# Nanobody replacements against ThiS

The target is thiamine biosynthesis protein ThiS from an unclassified Methyloversatilis.

Target sequence: MTDPRPSLVTVNGQIERLDAVMSVGSLLDGKALRTRRIAVERNGEIVPRSAFDCTWLNHGDRVEIVVAVGGG

Starting nanobody (numbered sequentially, as is the target): QVQLVESGGGLVQAEGSLRLSCLVSGDTSDAIMIGWYRQAPGKQREFVARIILDILIRYADSVRGRFTISKDNSKKTLYLQMGSLQPEDTAVYYCRLIGDDDYWGQGTQVTVSS

All structures and binding outcomes here are computed predictions, not laboratory measurements.

## Round 1: p.Asp30Glu and p.Asp102Asn

The binder's Asp30, in CDR1, grazes target Arg37, while Asp102, in CDR3, has no stable partner. The pair is predicted to be neutral, so the starting design remains the baseline. Neither new residue holds a contact, which may explain the indifference.

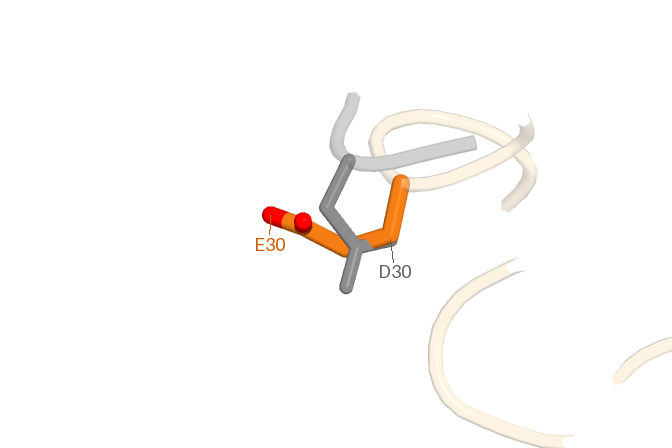
Close-up of p.Asp30Glu, with the old side chain gray and the new orange; target residues, blue elsewhere, are too distant to appear. Only one of the repeated predictions is pictured each time, with dashes for its possible hydrogen bonds; the text goes by what most predictions agree on, which may be fewer bonds.

## Round 2: p.Ile98Pro and p.Gly99Glu

In CDR3, Ile98 rests against target Ile46 and Pro48, and Gly99 brushes target Arg49. Predicted binding is weaker, and the baseline stays. The variant has no reliable docked position; proline's rigidity or the loss of glycine's flexibility may distort the loop.

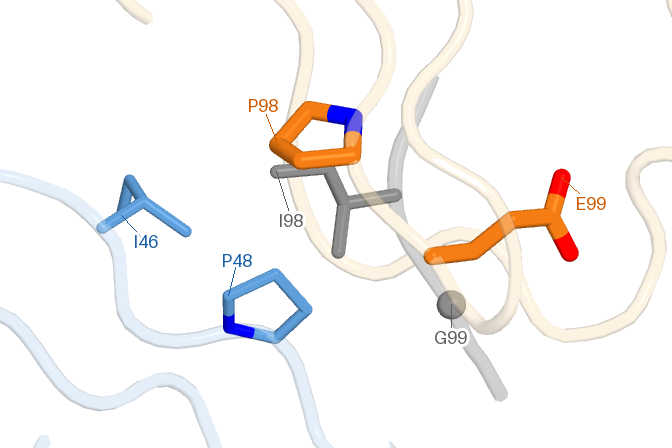
p.Ile98Pro and p.Gly99Glu beside target Ile46 and Pro48.

## Round 3: p.Ile32Val and p.Asp100Gln

Ile32 of CDR1 contacts target Ala39, and Asp100 of CDR3 forms a salt bridge with target Arg49. The result is a large predicted gain and a new baseline.

Val32 keeps the Ala39 contact. Gln100 lies against Arg49 and makes backbone hydrogen bonds with target Arg49 and Ser50. Binder Gly99 also bonds to Arg49's backbone, Asp101 to Ser50, and Arg96 pairs with target Glu45. This network plausibly outweighs the lost salt bridge, though neither replacement is tested alone.

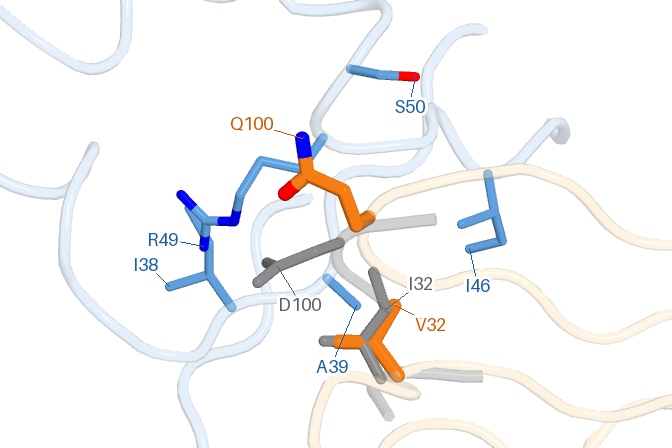
p.Asp100Gln and p.Ile32Val with target Ala39, Arg49 and Ser50.

## Round 4: p.Arg50Lys and p.Ile98Val

The binder's Arg50, in CDR2, pairs with target Glu41 and touches Ile46; Ile98 covers target Ile46 and Pro48. These replacements are predicted to be beneficial and are carried forward. Lys50 keeps the salt bridge and hydrogen-bonds to target Gly44's backbone, while Val98 retains its predecessor's contacts. Smaller side chains may fit more comfortably around Ile46.

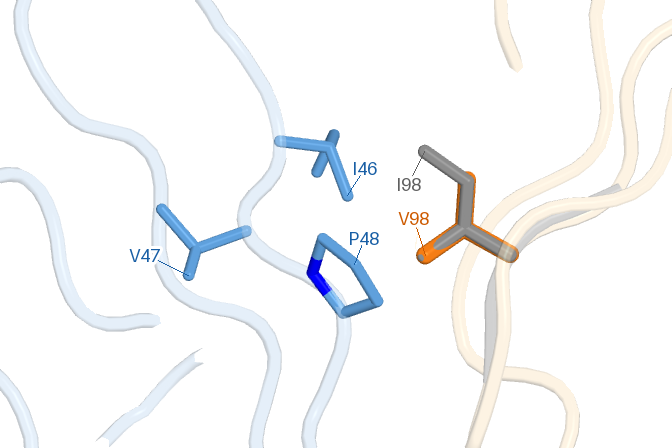
p.Ile98Val next to target Ile46, Val47 and Pro48.

## Round 5: p.Val32Pro and p.Leu53Phe

Val32 touches target Ile38 and Ala39. Leu53, in CDR2, nestles among target residues Arg37 to Ala39 and Val66 to Ala68. A large predicted loss rules the pair out. Pro32 loses Ile38, Phe53 loses Val67, and binder Ala31's backbone bond to Arg37 disappears. Either a constrained CDR1 or an oversized ring could be responsible.

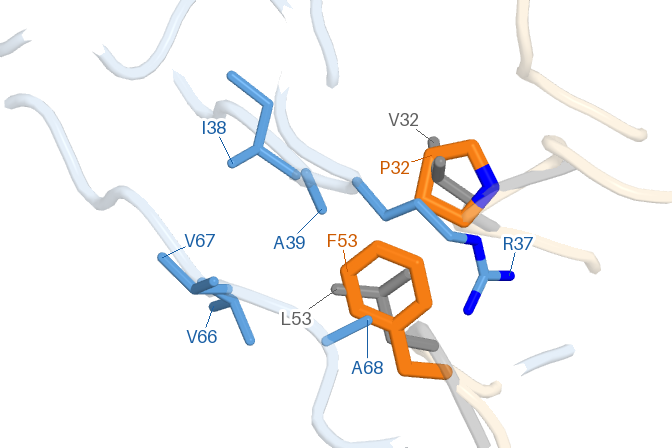
p.Leu53Phe and p.Val32Pro amid target Arg37 to Ala39 and Val66 to Ala68.

## Round 6: p.Val32Pro and p.Asp102Trp

Val32 again starts against target Ile38 and Ala39, while Asp102 skims target Pro48. Predicted binding is much weaker, leaving the baseline unchanged. Trp102 reaches target Pro48 and Ala51, but the backbone bonds from binder Ala31 and Gly99 vanish. Both Pro32 variants lose the Ala31 bond, suggesting that proline disturbs CDR1.

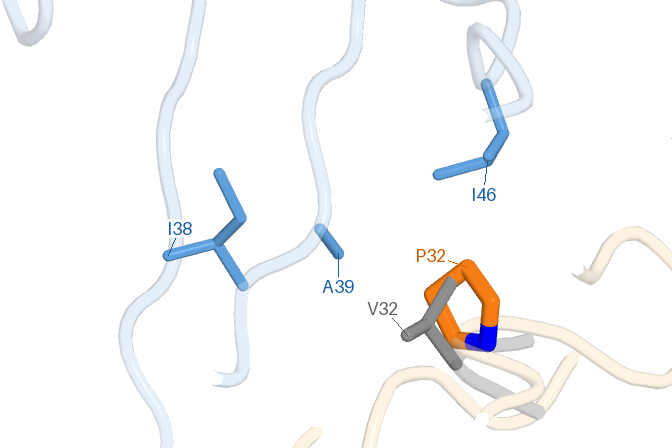
p.Val32Pro near target Ile38, Ala39 and Ile46.

## Round 7: p.Ile55Leu and p.Arg96Tyr

Ile55 of CDR2 lightly touches target Val67, Ala68 and Val69. Arg96, at the base of CDR3, forms a salt bridge with target Glu45. With a predicted gain, this variant becomes the baseline.

Leu55 remains peripheral and Tyr96 has no steady partner. However, the binder's framework Tyr37 now hydrogen-bonds to Glu45, and Asp102 settles against target Pro48. The benefit may be indirect, with arginine's departure freeing Glu45 for Tyr37.

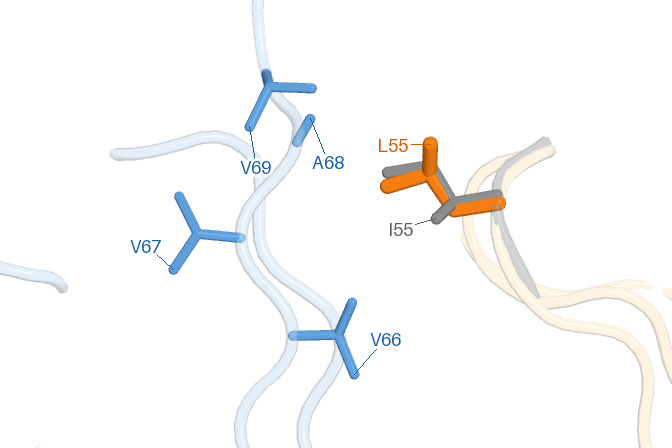
p.Ile55Leu alongside target Val66 to Val69.

## Round 8: p.Lys50Arg and p.Val98Met

Lys50 engages target Glu41 and Gly44, and Val98 sits on target Ile46 and Pro48. The pair is predicted to be strongly deleterious and is dropped. Those contacts survive, with Arg50 also touching Ile46, but binder Tyr37 loses Glu45 and Leu53 loses target Ile38 and Ala39. The added bulk may shift the binder.

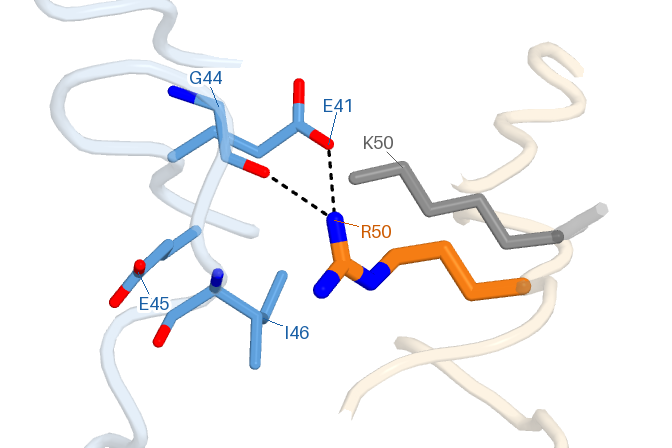
p.Lys50Arg with target Glu41, Gly44, Glu45 and Ile46.

## Round 9: p.Leu56Phe and p.Asp102Trp

Leu56 of CDR2 leans on target Val66, and Asp102 on target Pro48. The baseline stands, as predicted binding is far weaker. Both rings keep these partners, and Trp102 adds target Ile46, yet the hydrogen bonds from binder Tyr37 and Lys50 are lost. Extra hydrophobic contact apparently does not compensate.

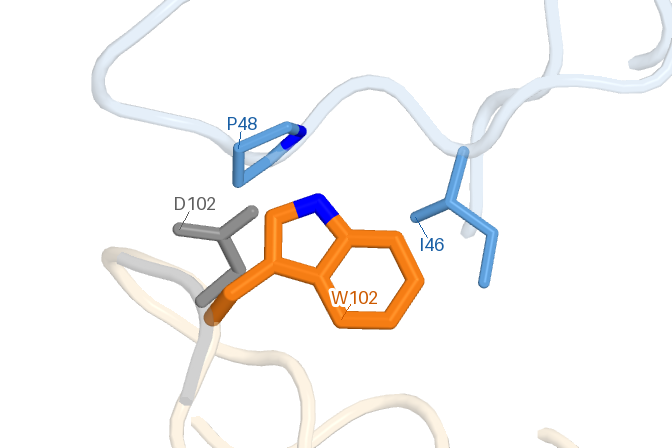
p.Asp102Trp beside target Ile46 and Pro48.

## Round 10: p.Lys50Ser and p.Asp101Gly

Lys50 holds target Glu41 and Gly44, while Asp101 hydrogen-bonds to target Ser50. This brings a large predicted loss, and neither replacement is kept. The binder's new Ser50 has no stable contact, and Gly101 only brushes the target. Serine is probably too short, as well as uncharged, to stand in for lysine.

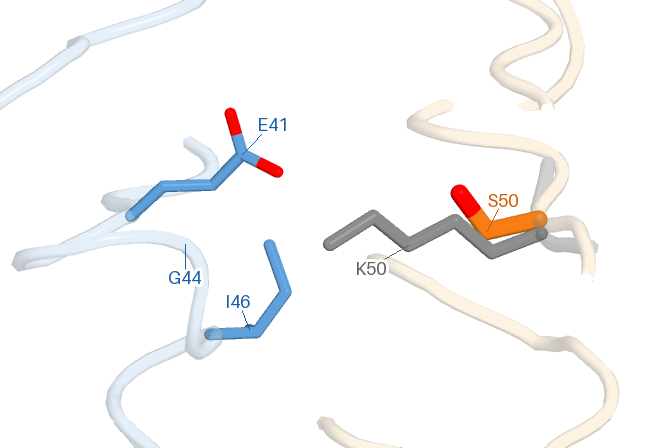
p.Lys50Ser facing target Glu41, Gly44 and Ile46.

## Round 11: p.Ser29Val and p.Asp102Arg

Ser29 of CDR1 makes a backbone hydrogen bond with target Arg37, and Asp102 touches target Pro48. The combination is predicted to be deleterious and is set aside. Both interactions persist, so the contacts do not explain the result.

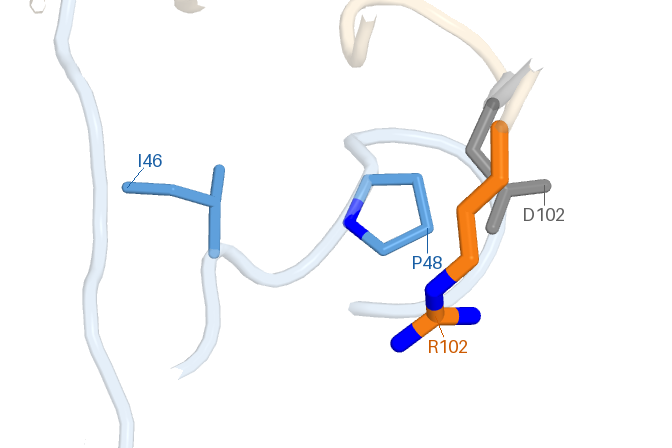
p.Asp102Arg near target Ile46 and Pro48.

## Round 12: p.Leu55Phe and p.Gln100Ala

Leu55 grazes target Val66 to Ala68. Gln100 lies against target Arg49 and bonds through its backbone to Arg49 and Ser50. Predicted binding is essentially unchanged, as is the baseline. Phe55 rests on Val66, and Ala100 keeps the Ser50 bonds while losing Arg49. Glutamine's side chain seems dispensable, unless Phe55 offsets its loss.

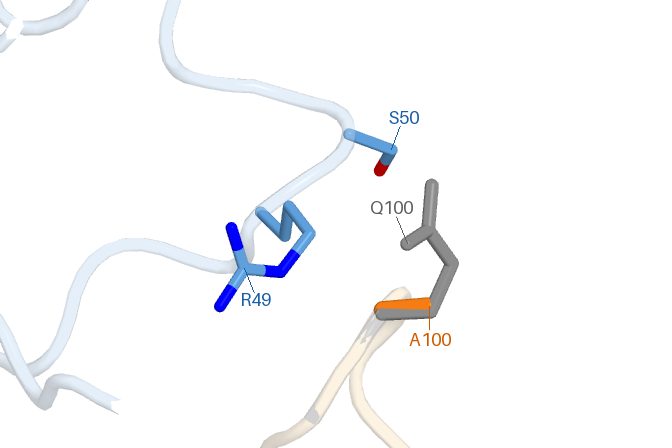
p.Gln100Ala with target Arg49 and Ser50.

## Round 13: p.Ile52Thr and p.Gln100Tyr

Ile52 of CDR2 contacts target Val66, and Gln100 engages target Arg49 and Ser50. A large predicted loss follows, so the baseline holds. No dependable arrangement of the complex emerges, leaving it unclear whether polar threonine beside Val66 or tyrosine's ring is the problem.

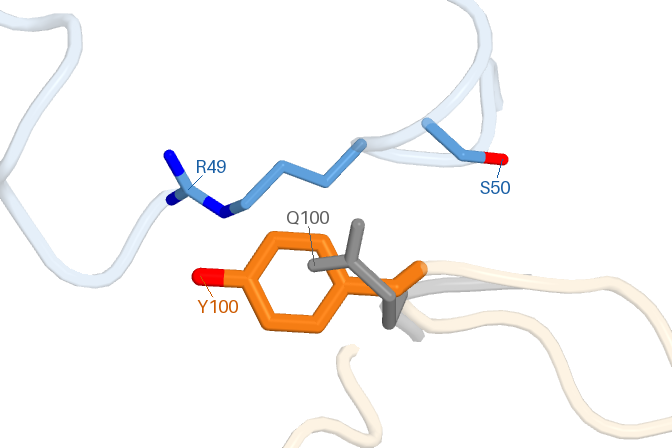
p.Gln100Tyr, overlaid on the baseline's pose, near target Arg49 and Ser50.

## Round 14: p.Gln100Val and p.Asp101Trp

Gln100 bonds to target Arg49 and Ser50, and Asp101 to that same serine. The replacements are predicted to be neutral and are not adopted. Val100 preserves the backbone bonds, while Trp101 trades a hydrogen bond for packing against the serine. As with alanine, position 100 appears to work mainly through its backbone.

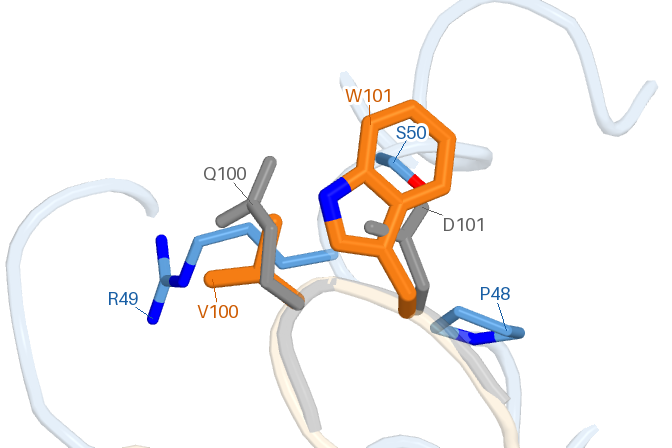
p.Gln100Val and p.Asp101Trp beside target Pro48, Arg49 and Ser50.

## Round 15: p.Val98Ile and p.Asp102Gly

Val98 touches target Ile46 and Pro48, sharing the latter with Asp102. Predicted binding becomes much weaker, and the pair is discarded. Ile98 keeps both contacts, but Gly102 scarcely reaches Pro48, and binder Tyr37 loses target Glu45. Extra bulk at 98 or a looser CDR3 could contribute.

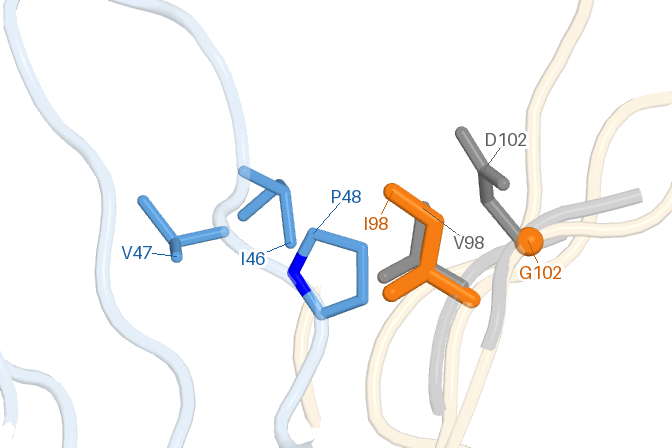
p.Val98Ile and p.Asp102Gly with target Ile46, Val47 and Pro48.

## Round 16: p.Arg58Gly and p.Asp102Ser

Arg58 of CDR2 forms a salt bridge with target Glu41, and Asp102 rests on target Pro48. The outcome is a predicted loss, so the baseline remains. Gly58 has no steady partner, Ser102 only skims Pro48, and binder Tyr37 and Lys50 lose their hydrogen bonds. Removing a positive charge beside Glu41 plausibly loosens this region.

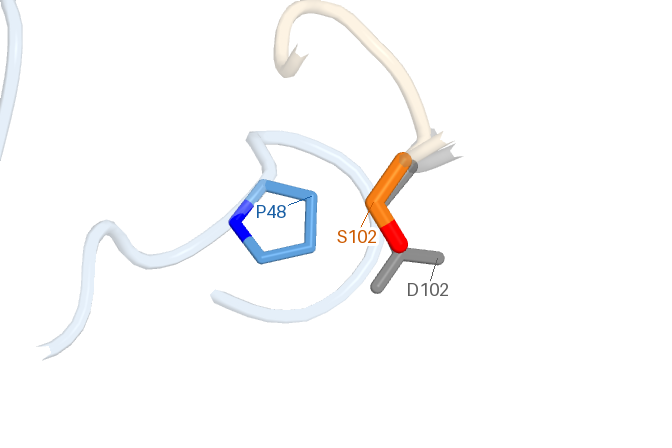
p.Asp102Ser next to target Pro48.

## Round 17: p.Lys50Arg and p.Tyr96Arg

Lys50 contacts target Glu41 and Gly44, whereas Tyr96 has no stable target contact. These reversions are predicted to be strongly deleterious and are not retained. Arg50 adds contact with target Ile46, and Arg96 regains its salt bridge to target Glu45, but binder Tyr37 loses its bond there. Arg96 and Tyr37 may compete for that glutamate.

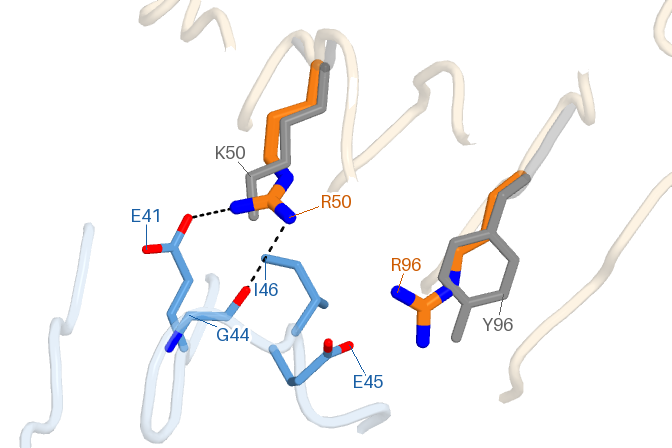
p.Lys50Arg and p.Tyr96Arg with target Glu41, Gly44, Glu45 and Ile46.

## The final design

The best design is the round 7 baseline, carrying p.Ile32Val, p.Arg50Lys, p.Ile55Leu, p.Arg96Tyr, p.Ile98Val and p.Asp100Gln. Its predicted binding is far stronger than the starting design's, and its interface is modelled with confidence.

Final sequence: QVQLVESGGGLVQAEGSLRLSCLVSGDTSDAVMIGWYRQAPGKQREFVAKIILDLLIRYADSVRGRFTISKDNSKKTLYLQMGSLQPEDTAVYYCYLVGQDDYWGQGTQVTVSS

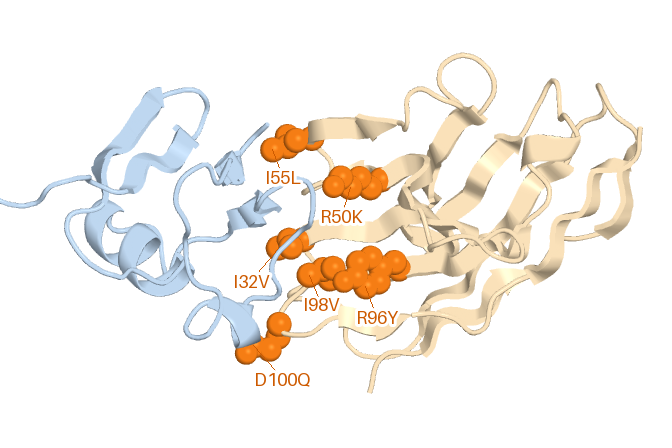
The final complex, with the target pale blue, the binder pale orange and the replaced side chains as orange spheres.

## What this target wants from a binder

The predictions favor modestly sized hydrophobic side chains: binder Val32 on target Ala39, Ile52 and Leu56 on Val66, Leu53 between the Ala39 and Val66 strands, and Met33 and Val98 on Ile46.

They also favor positive charges at target Glu41, supplied by binder Lys50 and Arg58, and a hydrogen bond from binder Tyr37 to target Glu45. Backbone bonds tie CDR1 to target Arg37 and CDR3 to target Arg49 and Ser50. Binder position 100 tolerates glutamine, alanine or valine, and positions 55 and 101 accept some bulk. Aspartate is the safest choice at 102, against target Pro48.

Because replacements come in pairs, individual blame is uncertain. Still, the predictions argue against proline at binder positions 32 and 98, arginine at 50 and 96, side chains larger than valine at 98, tryptophan at 102, and removing either positive charge facing target Glu41.